Target, an RnfH family protein from Undibacterium: MDKQFMQRIKIELCYALPNASPVLIPLLVESGTKPQQVMAYLSAPQLNDVQSLLQNHSVWAVFGKKKNADYCLLEGDRLELCRPLIADPMSARRLRAKREHKSGKM

Starting binder, a nanobody: QVQLVESGGGSVQAGGSLRLSCAASGSTSNIHSMGWFRQAPGKEREGVAALIVKADMTYYADSVKGRFTVSLDNAKNTVYLQMNSLKPEDTALYYCAAELRRYGPGTYPTYEKYWGQGTQVTVSA

Predicted starting complex, target first:
Amino acid sequence: MDKQFMQRIKIELCYALPNASPVLIPLLVESGTKPQQVMAYLSAPQLNDVQSLLQNHSVWAVFGKKKNADYCLLEGDRLELCRPLIADPMSARRLRAKREHKSGKM
Amino acid sequence: QVQLVESGGGSVQAGGSLRLSCAASGSTSNIHSMGWFRQAPGKEREGVAALIVKADMTYYADSVKGRFTVSLDNAKNTVYLQMNSLKPEDTALYYCAAELRRYGPGTYPTYEKYWGQGTQVTVSA
Repeated sequence: MDKQFMQRIKIELCYALPNASPVLIPLLVESGTKPQQVMAYLSAPQLNDVQSLLQNHSVWAVFGKKKNADYCLLEGDRLELCRPLIADPMSARRLRAKREHKSGKM
Repeated sequence: QVQLVESGGGSVQAGGSLRLSCAASGSTSNIHSMGWFRQAPGKEREGVAALIVKADMTYYADSVKGRFTVSLDNAKNTVYLQMNSLKPEDTALYYCAAELRRYGPGTYPTYEKYWGQGTQVTVSA
């Protein structure tokens, strides 16, 4: 009954500041933790980095897939801050074009 | 290296209320979480309610949701448990607990738990 009370899961947080090497932070967080709540587990410098990326419109993703604010992290997740402008619009446009089967682009 | 002192236990009739307090001292700036556990005679200790000190995150056992509220006064380093609509099943020794997150040479942090000595809550029918 109480096994669900504050059980912990292992995750990794991954981000990179512009023109910097990626940072990978192993975290042990309570079950039910959502991406933005992970910020409570960070040191002051790490929190500053994450806040900067969010202010610059980075989005939360898990293994490269965008997740909404209500997603509950799972054991083994790699939580990422990803830039939205270069990867997501281009990939979504190409995928949408294939599904549309020759919309104006054909 | 934290010390925890509980207070506020006692006897009440079913339907009554009690408020428990737990004052933390020592290395309190490093506390990750504070909360309450309870142990009834012949049963294993179980989690009741807890909060993450630096976040707006609280946790409750299903058996107490809607009746108990955990809260923190950061200025006093004190966690409270407001217990309303008490039932005889809530009779137990209530322990305050705190966890400090520790980073070692490994890749994942560990949590070090500290306990108070407990305060008795008795709810009569």

Both chains are numbered sequentially, without antibody numbering. The site spans the target's loop residues F5 and M6, strand residues R8, K10, P26 to L28 and E30, and the largely helical stretch from Q37 to L47. All structures and outcomes here come from computation, with nothing measured experimentally. Each round makes replacements in the binder, starting from the best version so far, the working design.

Problem. In CDR3, Y103 grazes target Y41 and G104 has no steady contact. Is the Y103H, G104Y variant predicted to bind worse?

Solution. No, better, and it becomes the working design. H103 hydrogen-bonds to the target's P26 backbone, while Y104 finds no steady partner. The compact, polar imidazole is the likelier contributor, though neither replacement is tested alone.

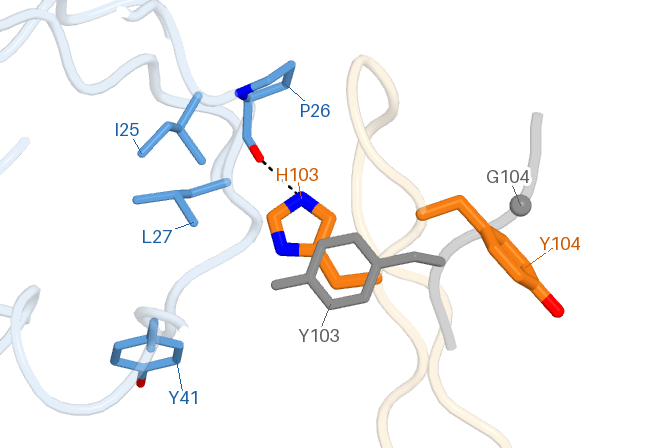
Y103H and G104Y near target P26 and Y41, with old side chains gray, new ones orange and target residues blue. Dashes in these pictures mark polar contacts in a single prediction; the text follows the consensus of the predictions, so the two can differ.

Problem. In CDR2, D56 has no steady contact and Y59 packs against target F5, M6 and E30. Would ordering D56Y with Y59R give a better predicted binder?

Solution. No, a worse one. Y56 gains nothing and R59 keeps only F5. A flexible, charged chain probably covers this largely nonpolar patch less well than a ring.

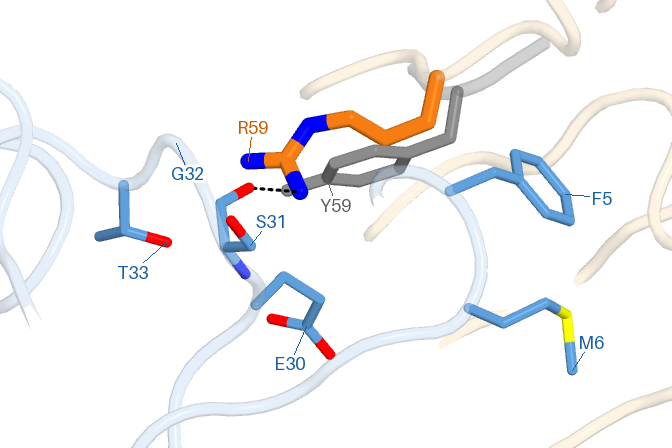
Y59R near target F5, M6 and E30.

Problem. CDR3's R101 rests on target Y41 and hydrogen-bonds to its backbone. Does R101Y, with Y59I at the F5 patch, strengthen or weaken the modelled complex?

Solution. It weakens it greatly. I59 misses M6, Y101 keeps the packing without the bond, and binder H32 loses its hydrogen bond to target E30. Any of these could matter.

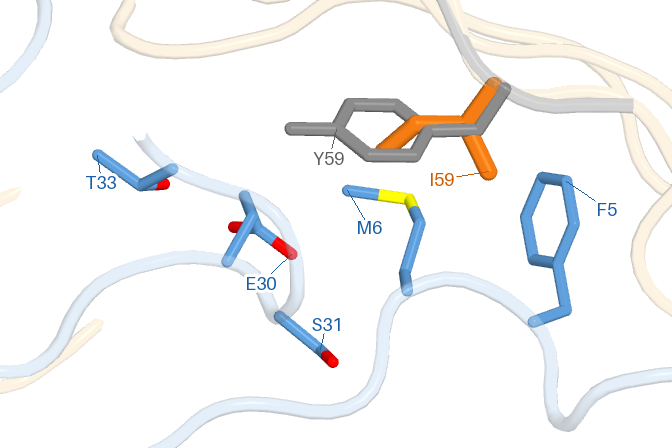
Y59I near target F5, M6 and E30.

Problem. CDR2's I52 brushes target M6, E30 and Y41. CDR3's Y111 lies against target R8 and L28, bonding to the L28 backbone. Is the I52V, Y59L, Y111F variant expected to bind worse?

Solution. Yes, far worse. No reliable pose emerges, so contacts cannot explain the result, though all three replacements trim side chains facing the target.

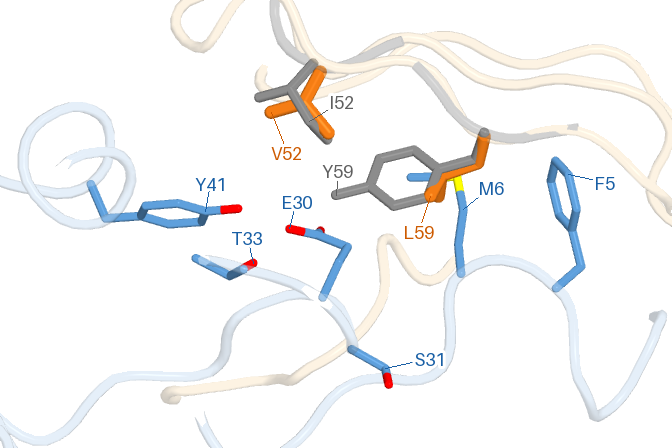
Y59L and I52V overlaid on the earlier pose, near target F5, M6 and Y41.

Problem. In CDR3, T107 skims target P26, and P109 sits on target L27 and L28. Would ordering T107I and P109G, plus D56Y at the contact-free position, improve predicted binding?

Solution. No, it is about equivalent, and the working design stays. G109 loses its contacts, I107 and Y56 add none, and H103 loses its bond. New CDR2 packing on target T33, Q37 and A40 may compensate.

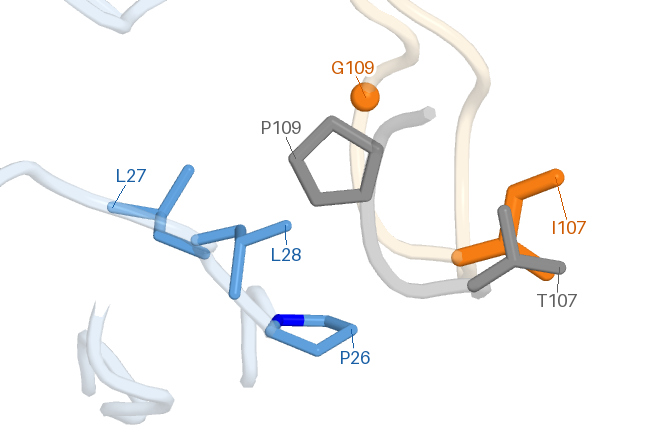
P109G and T107I near target P26, L27 and L28.

Problem. Y59 covers the target's F5 patch, and Y111 its R8 and L28. Does Y59W with Y111L strengthen or weaken the computed complex?

Solution. It weakens it severely, leaving no dependable pose. Tryptophan may be too large, or leucine a poor substitute for a flat ring.

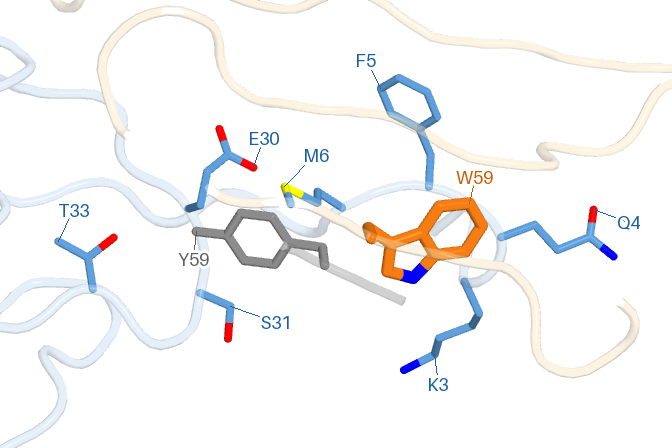
Y59W near target F5, M6 and E30.

Problem. D56 is unengaged, while R101 and Y111 bond to the target backbone at Y41 and L28. Is the D56T, R101I, Y111F variant predicted to bind worse?

Solution. No, better, and all three carry forward. Both bonds disappear, but I101 and F111 keep the packing, and T56 brushes target Q37. H103 switches to the target's Y41 backbone and binder K54 reaches target A40, while P109 loosens. Plausibly, isoleucine supplies nonpolar contact while histidine takes over arginine's bond.

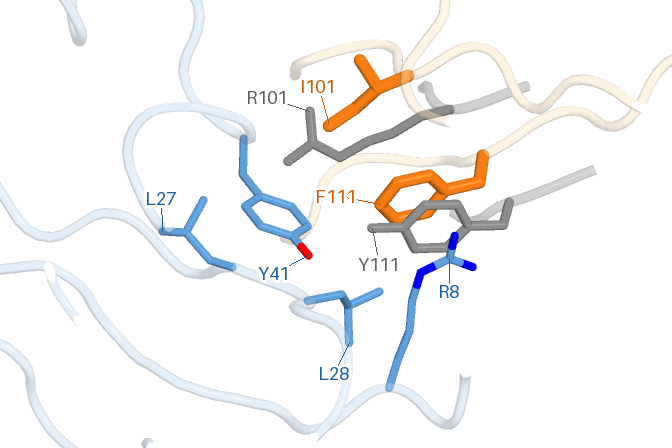
Y111F and R101I near target R8, L28 and Y41.

Problem. CDR2's A50 touches target M6, which Y59 also covers, and P109 now only skims target P26 to L28. Would ordering A50F, Y59F and P109Y give a better predicted binder?

Solution. No, a much worse one. Y109 packs on L27 and bonds to the L28 backbone, but the pose shifts. F59 misses target F5, and binder Y108 leaves target K10 and P26. The added bulk at 50 or 109 may displace the binder.

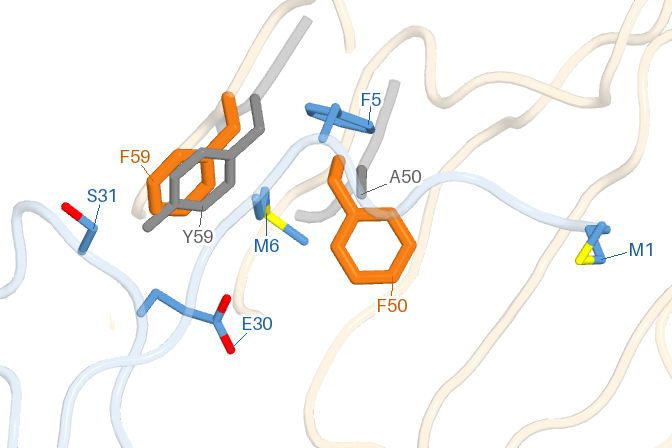
Y59F and A50F near target F5, M6 and E30.

Problem. CDR2's K54 rests on target A40, Y59 on the F5 patch, and F111 on target R8 and L28. Do K54R, Y59F and F111Y strengthen or weaken the modelled complex?

Solution. They strengthen it, giving a new working design. R54 hydrogen-bonds to the target backbone at A40 and L42, as suits arginine's several donors. Y111 regains its L28 bond, and F59 keeps all of tyrosine's contacts. The added bonds probably help, though the credit cannot be divided.

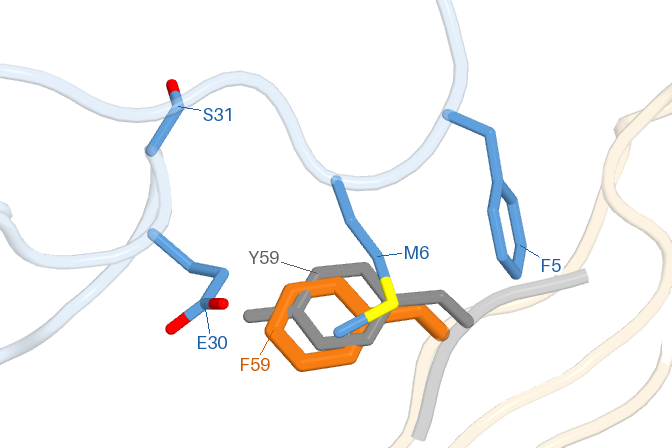
Y59F near target F5, M6 and E30.

Problem. In CDR3, E99 forms a salt bridge with target R8 but lies near the like-charged target E30. H103 now packs on target L42 and S43 and bonds to the Y41 and S43 backbone. G106 grazes target P26. Is the E99Q, H103L, G106D variant expected to bind worse?

Solution. Yes, far worse, with no trustworthy pose. Glutamine cannot form the salt bridge, nor leucine the side-chain hydrogen bonds, and the combined loss may be too much.

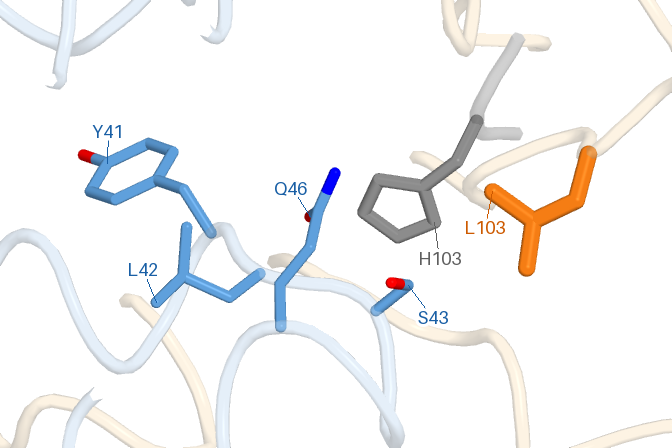
H103L overlaid on the earlier pose, near target Y41, L42 and S43.

Problem. CDR1's H32 bonds to target E30 and packs on Y41. H103 holds the target's Y41 to S43 stretch, and P109 touches target L27. Would ordering H32N, H103D and P109N improve predicted binding?

Solution. No, it is about equal and is not kept. N32 retains only Y41, and D103 just brushes target S43 and Q46. N109 packs on target L28 and bonds to its backbone, perhaps offsetting those losses.

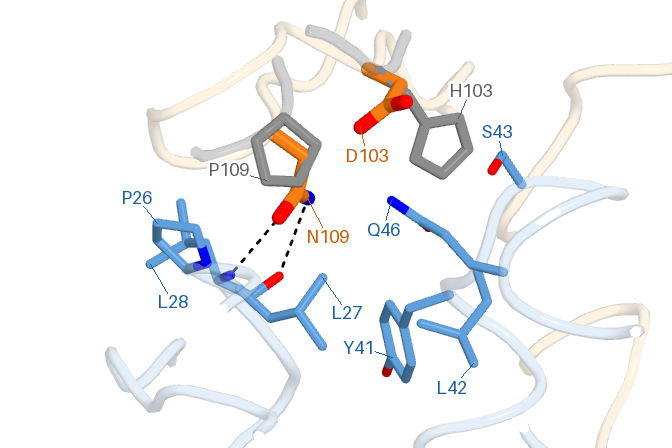
H103D and P109N near target L28, S43 and Q46.

Problem. F59 covers target F5, M6 and E30, and P109 meets target L27. Does F59P with P109F strengthen or weaken the computed complex?

Solution. It weakens it greatly. F109 adds target L28, but P59 misses E30, R54 loses both backbone bonds, and Y108 leaves target K10. Proline may distort the CDR2 strand, or the new ring may crowd CDR3.

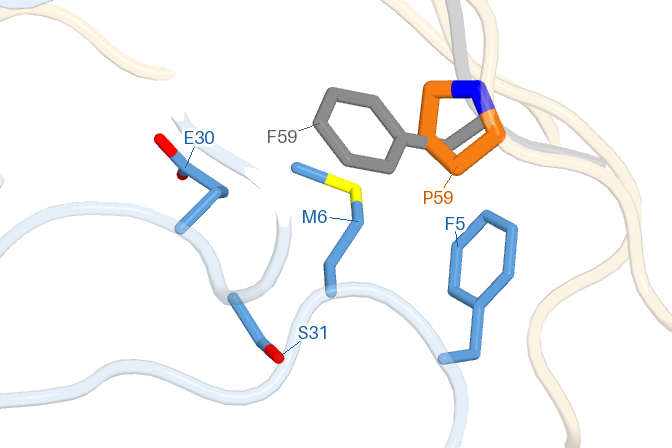
F59P near target F5, M6 and E30.

Problem. CDR1's S33 grazes target M6, while I101 and P109 pack on target Y41 and L27. Is the S33Q, I101V, P109G variant predicted to bind worse?

Solution. Yes, much worse. Q33 packs on M6, but V101 and G109 lose steady contact, and H103 releases target L42 and S43. P109G was tolerated earlier in other company, so suspicion leans toward the shortened 101 or enlarged 33.

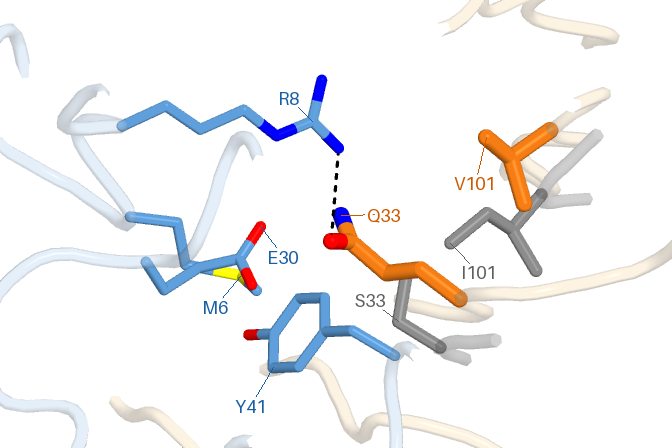
S33Q and I101V near target M6 and Y41.

Problem. I52 lightly touches target M6, E30, A40 and Y41, and R54 bonds to the target's A40 and L42 backbone. Would ordering I52M with R54S give a better predicted binder?

Solution. No, a worse one. M52 packs on Y41 and H32 gains a bond to the A40 backbone, but S54 hardly reaches A40. Serine is probably too short to do arginine's job.

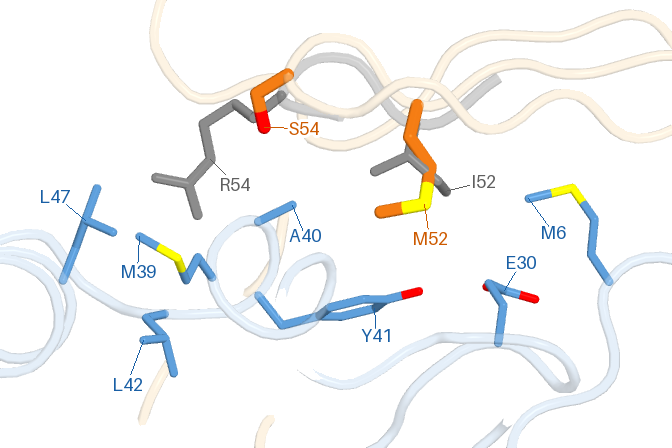
R54S and I52M near target A40, Y41 and L42.

Problem. I101 meets target Y41, G106 skims target P26, and CDR3's Y108 spreads over target K10 and P26 to L28. Do I101P, G106I and Y108F strengthen or weaken the modelled complex?

Solution. They weaken it sharply. F108 keeps all but L28, I106 adds nothing, P101 leaves Y41, and H103 loses both bonds. Adding proline and removing glycine may reshape the loop.

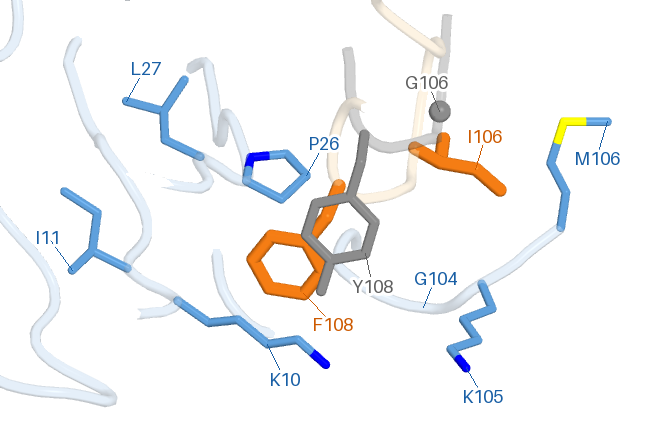
Y108F and G106I near target K10, P26 and L27.

Problem. H103 holds target Y41 to S43, and Y108 covers the target strands around P26. Is the H103S, Y108P variant expected to bind worse?

Solution. Yes, worse. S103 only grazes Y41 and P108 keeps just P26. Both smaller side chains apparently leave surface uncovered.

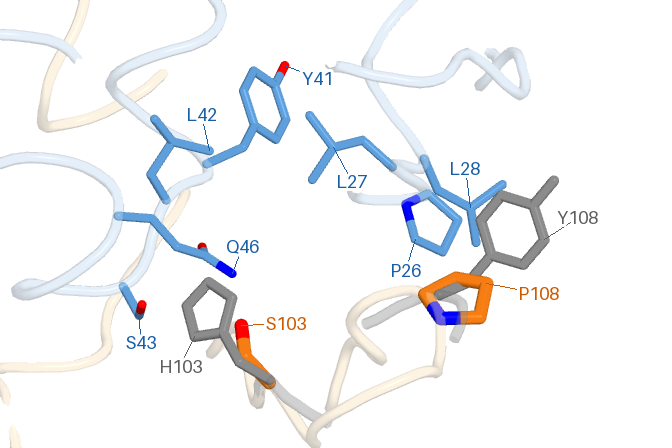
H103S and Y108P near target P26, Y41 and S43.

Problem. CDR2's M57 lies on target T33 and Q37, I101 on target Y41, and G106 beside target P26. Would ordering M57W, I101F and G106Y improve predicted binding?

Solution. No, it is far worse. W57 adds Y41, F101 keeps it, Y106 stays marginal, and H103 slips off target L42. These contacts do not explain so large a drop, though crowding is possible.

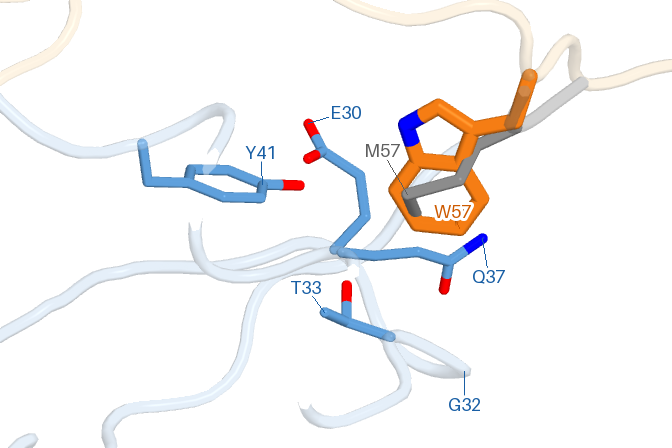
M57W near target T33, Q37 and Y41.

Problem. R54 bonds to the target backbone at A40 and L42, and Y111 at L28. Does R54P with Y111L strengthen or weaken the computed complex?

Solution. It weakens it drastically, and no credible pose remains. Neither new side chain can hydrogen-bond. Both variants carrying L111 lose their pose, suggesting that this position needs a ring.

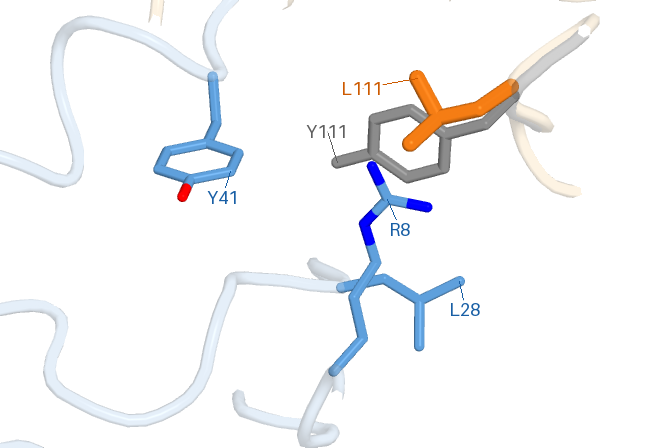
Y111L overlaid on the earlier pose, near target R8 and L28.

Problem. F59 packs on target F5, M6 and E30, and I101 on target Y41. Is the F59Y, I101R variant, restoring two starting residues, predicted to bind worse?

Solution. Yes, worse. Y59 makes the same contacts and R101 regains its Y41 backbone bond, while R54 stops packing on target A40 and M57 leaves target T33. At least one of the less polar residues seems preferable, though the contacts do not show which.

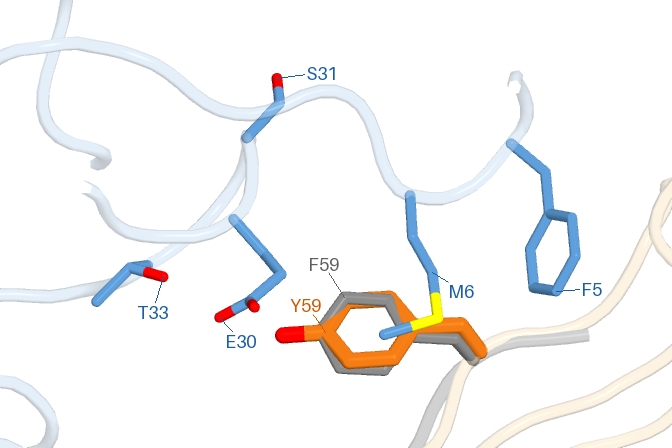
F59Y near target F5, M6 and E30.

The best design overall comes from round nine: QVQLVESGGGSVQAGGSLRLSCAASGSTSNIHSMGWFRQAPGKEREGVAALIVRATMTFYADSVKGRFTVSLDNAKNTVYLQMNSLKPEDTALYYCAAELIRHYPGTYPTYEKYWGQGTQVTVSA

It carries K54R, D56T, Y59F, R101I, Y103H and G104Y. Its modelled interface is confident, and its predicted binding is far better than the start's.

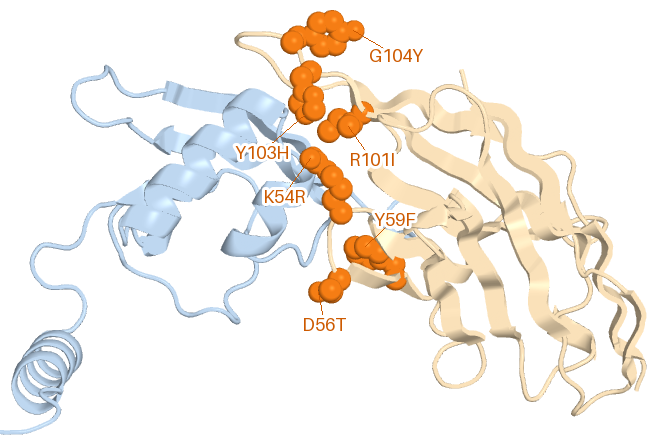
The final complex, with the target pale blue, the binder pale orange and changed side chains as orange spheres.

The predictions favor a binder that combines nonpolar packing with hydrogen bonds to the target's backbone, though every inference here rests on grouped replacements. The target's F5 and M6 patch suits a six-membered aromatic ring at binder 59, with small A50 and framework F37 alongside. The target's strands suit tyrosine at 108 and an aromatic ring at 111, with E99 pairing with target R8. Around target A40 to S43, the favored set is arginine at 54, isoleucine at 101 and histidine at 103, supported by H32 on target E30 and Y41, and M57 on target T33 and Q37.

The predictions disfavor losing the ring at 59 or 111, shortening 54, 101 or 108, and introducing proline at contact positions. Large aromatic residues at 50, 57, 101, 106 or 109 appear only in much poorer variants, even when they add contacts.